# Designing a minibinder against a bacterial ABC transporter ATPase component

Target sequence: MGGYHDARGQQAQSLATKQSKVKSEADVAVTKAETVKRGSNKLSYNLQRELEGLPQRLEELEASLESLQAQVADASFFSQPHDHTQKVLADMAQAEQALEEAFERWEYLEALKNGA

Starting binder: MKLSPRRRRRILFLLEILLARIPAIENIEDVENIGEFLLEYLERNGNADELMEEFSSKFEEVLEEKKKAAA

Co-folded model of the target and the binder:
Amino acid sequence: MGGYHDARGQQAQSLATKQSKVKSEADVAVTKAETVKRGSNKLSYNLQRELEGLPQRLEELEASLESLQAQVADASFFSQPHDHTQKVLADMAQAEQALEEAFERWEYLEALKNGA
Amino acid sequence: MKLSPRRRRRILFLLEILLARIPAIENIEDVENIGEFLLEYLERNGNADELMEEFSSKFEEVLEEKKKAAA
């Protein structure tokens, strides 16, 4: 844990450990640049951008799944070459997984924004 | 294996549509391809025990009916 700048940190082992902490502060400064947020104190700039993009991402995934399901529901689908039906299966499975992950991510970011 | 309500609905819709088509399909290989497709779809989509038993029971019933009609 890199919190030994603490005033109560009269720790016994202060050999070269402090120099390692100095290198870590550059990473902390980069992290702080990500915390700018308008209207909410819980989301960083990058997270807010991600949250704003998720509704469209969800719509695109649902539309993709609907299109793939319509293909599978077509009367001639299983008369097509196996390569085609297998590709549609793989695309549906991939889209299903992506949709679930996007919904979970969206719920998480909304909760974080609202202070949950 | 946990299955969200929306994922469950999509899977059940697909099962219903595809299983309902099997009586009209003359080529038994196409019927078997439907079964394999649905099984793989269920396995890839979280492999929900609650739906695997429902699928297996309904598919086996439909397949047995097709085999009797073909004999």

All structures and binding effects described here are computed, and none has been measured.

## The binder's second helix

What happens when binder leucine 39 goes to isoleucine and tyrosine 41 to phenylalanine?

The modelled interaction gets stronger, and this variant becomes the template, the best design so far, on which further substitutions are made. Position 39 has no lasting target contact either way. Tyr41 touched target Leu89 and Met92 and hydrogen-bonded to Glu96; Phe41, lacking the hydroxyl, rests against Ala93 and Glu96. The whole binder also shifts, so neither substitution can be credited alone.

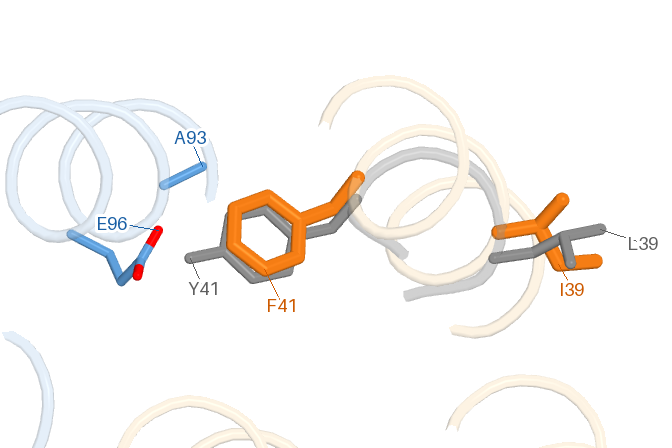
Tyrosine 41 to phenylalanine and leucine 39 to isoleucine near target Ala93 and Glu96, with the old binder overlaid on the new pose, old side chains gray, new ones orange and target residues blue. Dashes in these pictures mark polar contacts in a single prediction; the discussion ignores those that don't recur across predictions.

## The arginines of the first helix

How does the binder fare with arginine 7 to alanine and isoleucine 25 to threonine?

It is far less likely to bind, by the model, and cannot be placed reliably. Arg7 formed a salt bridge with target Glu96 and a hydrogen bond with Gln97, while Ile25, in a loop, lay against target Phe78. Losing either the charge or the hydrophobic contact could be responsible.

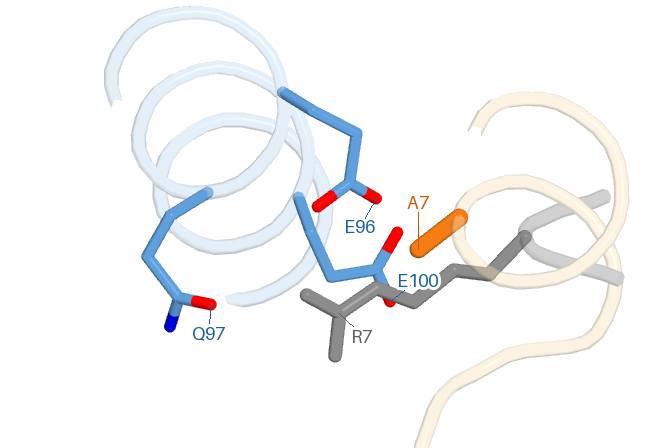
Arginine 7 to alanine, overlaid on the earlier pose, with target Glu96, Gln97 and Glu100.

What about arginine 6 to lysine with arginine 10 to tyrosine?

The pair is predicted to be strongly deleterious, again leaving the binder's placement uncertain. Arg6 formed salt bridges with target Glu100 and Glu107, and Arg10 with Glu96 and Glu100. Lysine keeps its charge but tyrosine has none, which probably suits this acidic patch poorly.

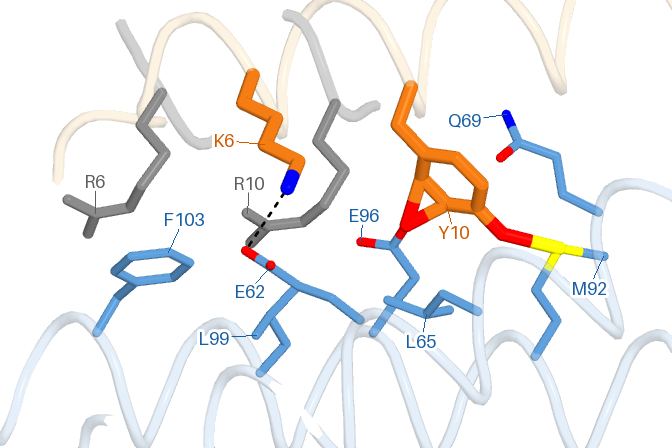
Arginine 10 to tyrosine and arginine 6 to lysine, with target residues including Leu65, Glu96 and Phe103.

## Along the second helix

What does asparagine 45 to isoleucine do?

This substitution is predicted to be beneficial and enters the template. Asn45 only grazed target Gln97, and Ile45 grazes Glu96, so the contacts explain little. Isoleucine may simply suit the helix and its hydrophobic neighbours better.

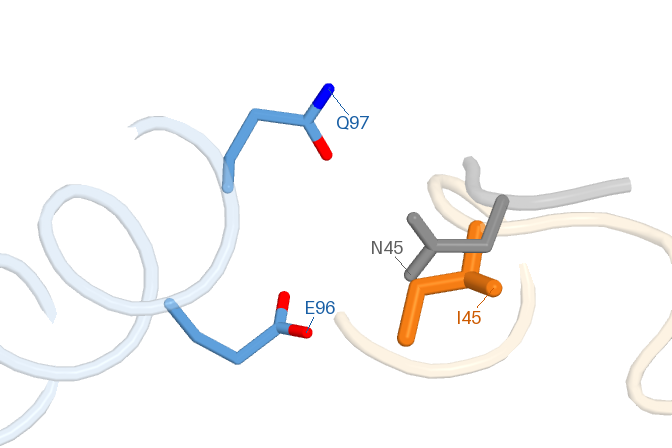
Asparagine 45 to isoleucine beside target Glu96 and Gln97.

What follows from aspartate 30 to glutamate, asparagine 33 to methionine and arginine 44 to leucine?

The binder is more likely to bind, by the model, and all three are carried forward. Met33 trades a hydrogen bond with target His82 for contact with Phe78. Leu44 settles against target Leu89 and Ala93, whereas Arg44 only brushed Ala93, and binder Ile45 now reaches Ala93 too. Position 30 stays marginal, moving from target Phe78 to Ala75. Better coverage of nonpolar surface plausibly explains the joint gain.

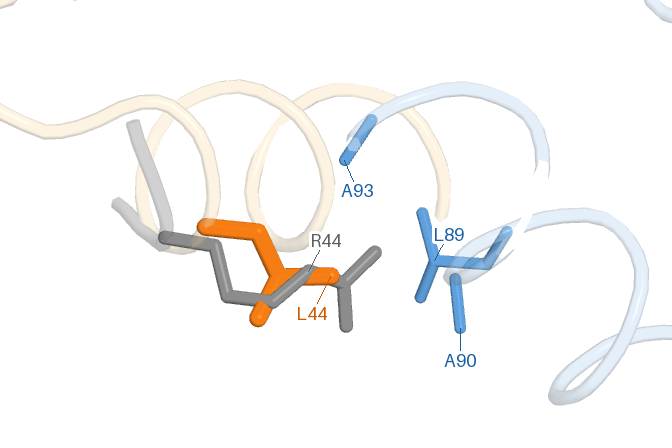
Arginine 44 to leucine near target Leu89, Ala90 and Ala93, with the old binder overlaid on the new pose.

And if glutamate 30 goes to valine?

The change is predicted to be neutral, so the template keeps Glu30. Glutamate only skimmed target Ala75 and valine makes no lasting contact, suggesting that this position contributes little.

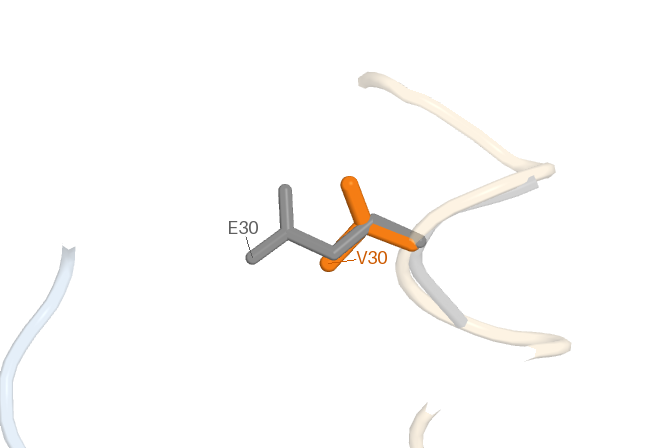
Glutamate 30 to valine, with the old binder overlaid on the new pose and no target residue close enough to show.

## The first helix and neighbouring side chains

What comes of arginine 7 to alanine together with arginine 21 to leucine?

The modelled interaction gets weaker. Ala7 still touches target Glu100 but cannot form the salt bridge with Glu96. Leu21 lies along target Ala73, Asp74 and Ala75, without Arg21's hydrogen bond to the Ala73 backbone. Binder Arg6 also loses its bridge to target Glu107. The new nonpolar contacts apparently do not repay these losses.

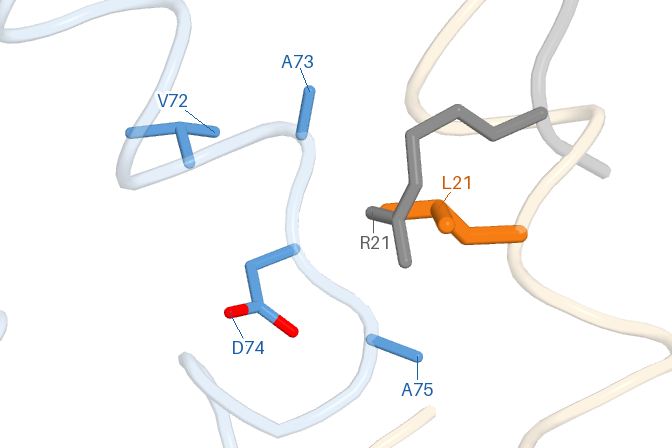
Arginine 21 to leucine beside target Val72, Ala73, Asp74 and Ala75.

What is the effect of arginine 10 to methionine alone?

By the model, the binder becomes much less likely to bind. Met10 retains contact with target Leu65 and touches Gln69 and Glu96, but the salt bridges to Glu96 and Glu100 disappear. Binder Arg6 gains a bridge to target Glu96 and loses the one to Glu107. Since methionine is also long and flexible, the missing charged group is the likely cause.

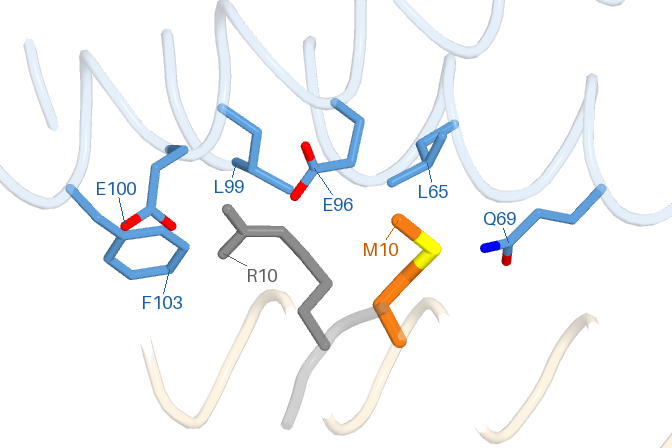
Arginine 10 to methionine among target residues including Leu65, Glu96 and Glu100.

How do arginine 21 to tyrosine and phenylalanine 37 to tryptophan turn out?

Together they are predicted to be deleterious. Tyr21 hydrogen-bonds to the target backbone at Asp74 and Ala75 instead of Ala73. Trp37 preserves Phe37's contacts with target Val72, Phe77, Phe78 and Leu89 and adds a hydrogen bond to the Thr85 backbone. However, binder Ile11 loses target Glu96 and Ile17 loses Gln69, so the bulky rings may disturb the first helix's seating.

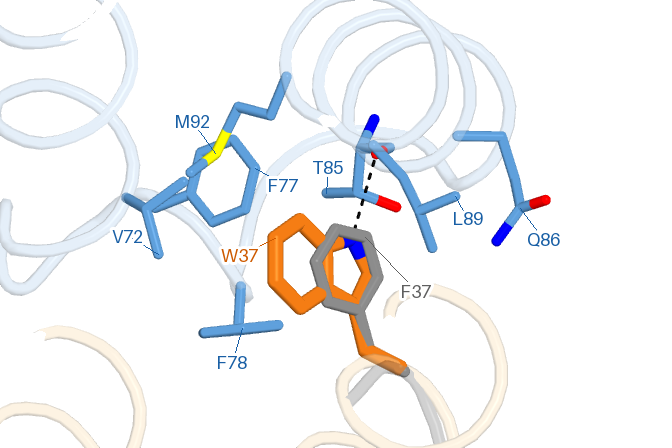
Phenylalanine 37 to tryptophan near target Val72, Phe77, Phe78, Thr85 and Leu89, with the old binder overlaid on the new pose.

## The middle of the interface

What if phenylalanine 13 goes to glutamine, leucine 14 to arginine and phenylalanine 41 to isoleucine?

The modelled interaction gets much weaker, and no dependable arrangement emerges. Phe13 only brushed target Gln69, but Leu14 lay against Leu65 and Gln69, and Phe41 covered Leu89, Met92, Ala93 and Glu96. A charge at 14 or the loss of the ring at 41 could each spoil this largely nonpolar fit.

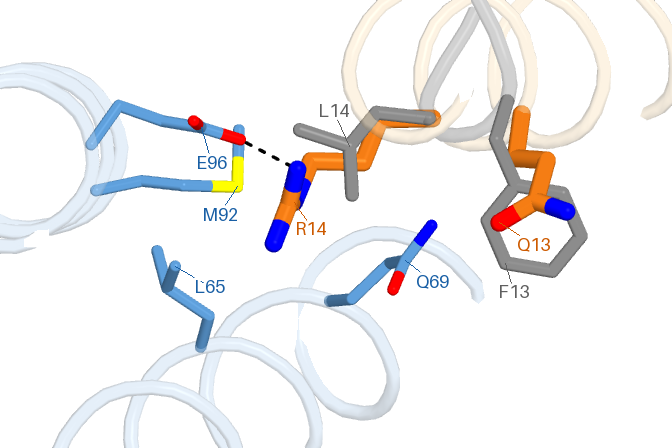
Leucine 14 to arginine and phenylalanine 13 to glutamine near target Leu65, Gln69, Met92 and Glu96.

How does the model respond to isoleucine 11 to valine with isoleucine 45 to methionine?

It rates the binder less likely to bind. The shorter Val11 loses Ile11's hold on target Glu96, while Met45 keeps Glu96 but gives up Ala93. Binder Leu14 and Ile17 also leave target Gln69, suggesting a looser fit.

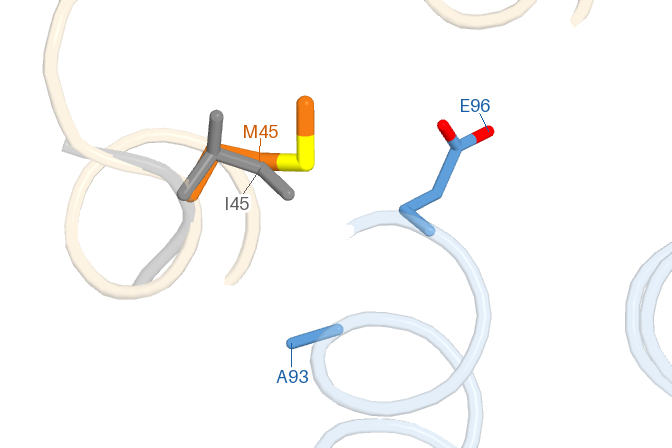
Isoleucine 45 to methionine beside target Ala93 and Glu96.

What happens with isoleucine 17 to threonine and phenylalanine 41 to tyrosine?

The pair is predicted to be beneficial and joins the template. Thr17 gives up Ile17's contact with target Gln69 and only skims Ala73. Tyr41 keeps target Leu89, Met92 and Ala93 but leaves Glu96, without regaining its original hydrogen bond. The gain may arise elsewhere, as binder Arg7 now hydrogen-bonds to target Gln97 and Leu14 reaches Met92.

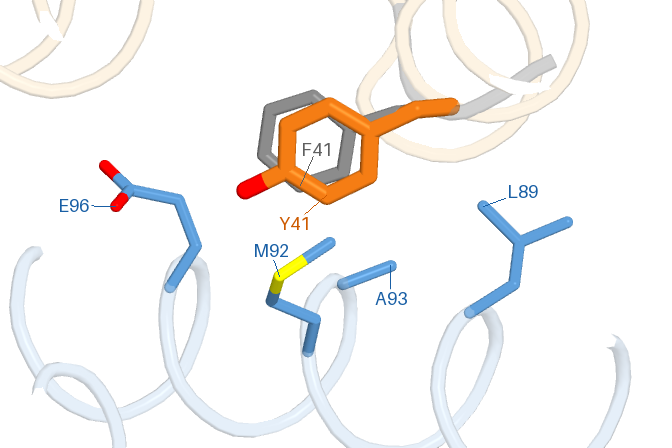
Phenylalanine 41 to tyrosine against target Leu89, Met92, Ala93 and Glu96.

What about leucine 14 to aspartate with leucine 38 to threonine?

The modelled interaction weakens. Asp14 hydrogen-bonds to target Gln69 but loses Leu14's contact with Met92, and binder Leu18 leaves target Val72. A carboxylate probably suits this hydrophobic neighbourhood poorly. Position 38 has no lasting target contact, though threonine there could affect the binder's own fold.

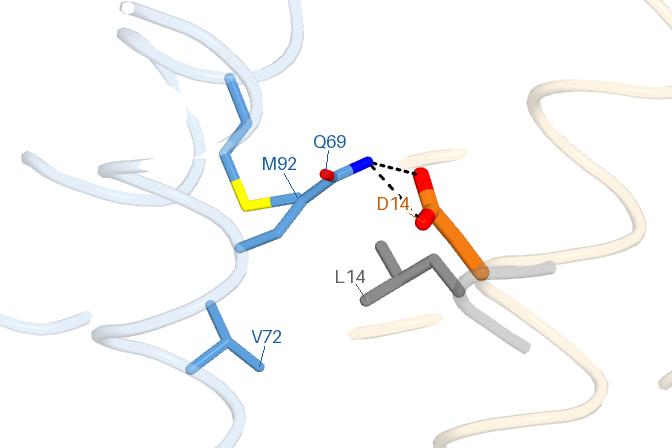
Leucine 14 to aspartate near target Gln69, Val72 and Met92.

## Charged and nonpolar contacts on both helices

What results from arginine 10 to valine and glutamate 40 to glutamine?

The variant is far less likely to bind, by the model. Gln40 keeps the hydrogen bond to target Gln86 but loses Leu89. Val10 touches target Leu65 and Glu96, yet cannot replace the salt bridges to Glu96 and Glu100. The earlier trial with methionine points to Arg10 as the main loss.

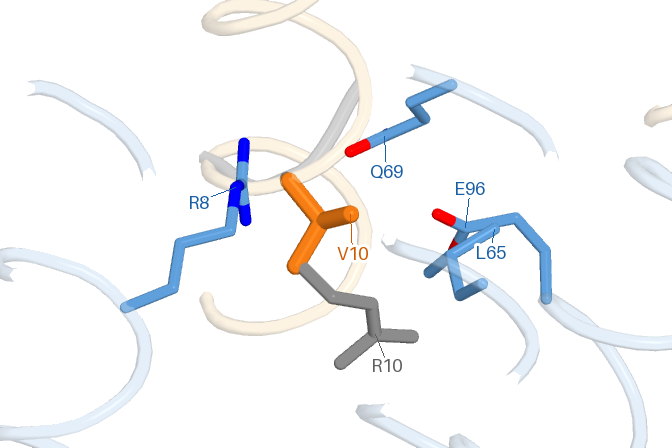
Arginine 10 to valine near target Leu65, Gln69 and Glu96, with the old binder overlaid on the new pose.

How do isoleucine 11 to valine, leucine 19 to isoleucine and tyrosine 41 to phenylalanine fare together?

They are predicted to be deleterious. Val11 still touches target Glu96, position 19 has no lasting contact either way, and Phe41 adds Glu96 to the tyrosine's contacts. Binder Ile45 loses target Glu96 and Arg7 lies less closely against Gln97, but these modest shifts give no clear explanation.

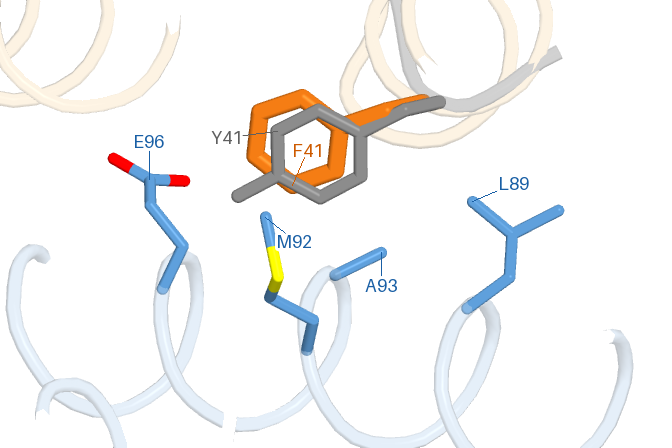
Tyrosine 41 to phenylalanine beside target Leu89, Met92, Ala93 and Glu96.

What if leucine 14 to aspartate accompanies tyrosine 41 to phenylalanine?

The modelled interaction gets weaker. Asp14 again hydrogen-bonds to target Gln69 and loses Met92, and binder Leu18 again leaves target Val72. Phe41 exchanges target Leu89 for Glu96. The repeated pattern implicates the aspartate, although neither trial isolates it.

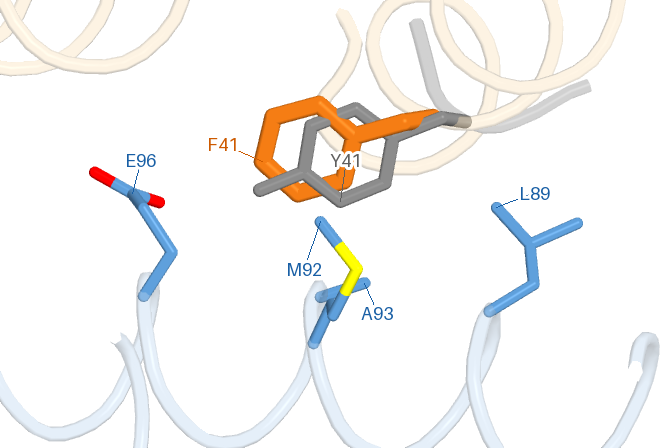
Tyrosine 41 to phenylalanine with target Leu89, Met92, Ala93 and Glu96.

## The interface as a whole

The best design is the template from the trial that introduced Thr17, which is far more likely to bind than the starting binder, by the model. It carries Thr17, Glu30, Met33, Ile39, Leu44 and Ile45, with Tyr41 restored.

Final binder: MKLSPRRRRRILFLLETLLARIPAIENIEEVEMIGEFLIEYLELIGNADELMEEFSSKFEEVLEEKKKAAA

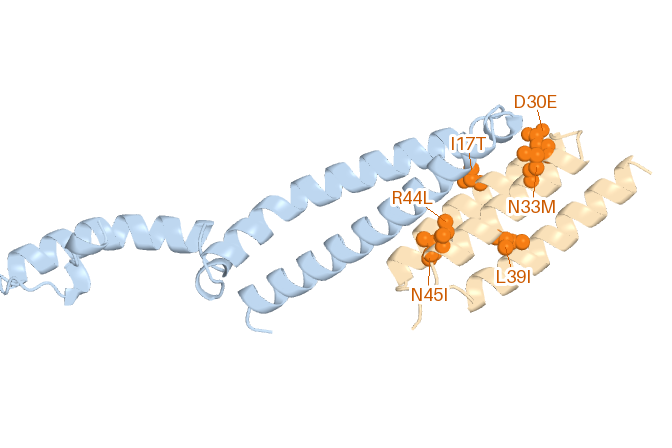
The final complex, with the target pale blue, the binder pale orange and side chains that differ from the start as orange spheres.

The predictions favor binder arginines at 6, 7 and 10, facing target Glu96, Glu100 and Glu107. The evidence is clearest for Arg10, where every replacement accompanies a large predicted loss. They also favor keeping binder Arg21, which hydrogen-bonds to the target's Ala73 backbone.

Elsewhere they favor hydrophobic coverage: binder Leu14 against target Met92, Met33 and Ile34 against Phe78, Phe37 among Val72, Phe77, Phe78 and Leu89, and Leu44 and Ile45 around Ala93. Binder position 41 appears to want an aromatic ring, though no trial cleanly separates tyrosine from phenylalanine, while position 30 seems tolerant.

The predictions argue against removing the arginines' charge or placing a charge at binder position 14. Less firmly, because these substitutions come only in combination, they disfavor shortening Ile11 or enlarging Phe37.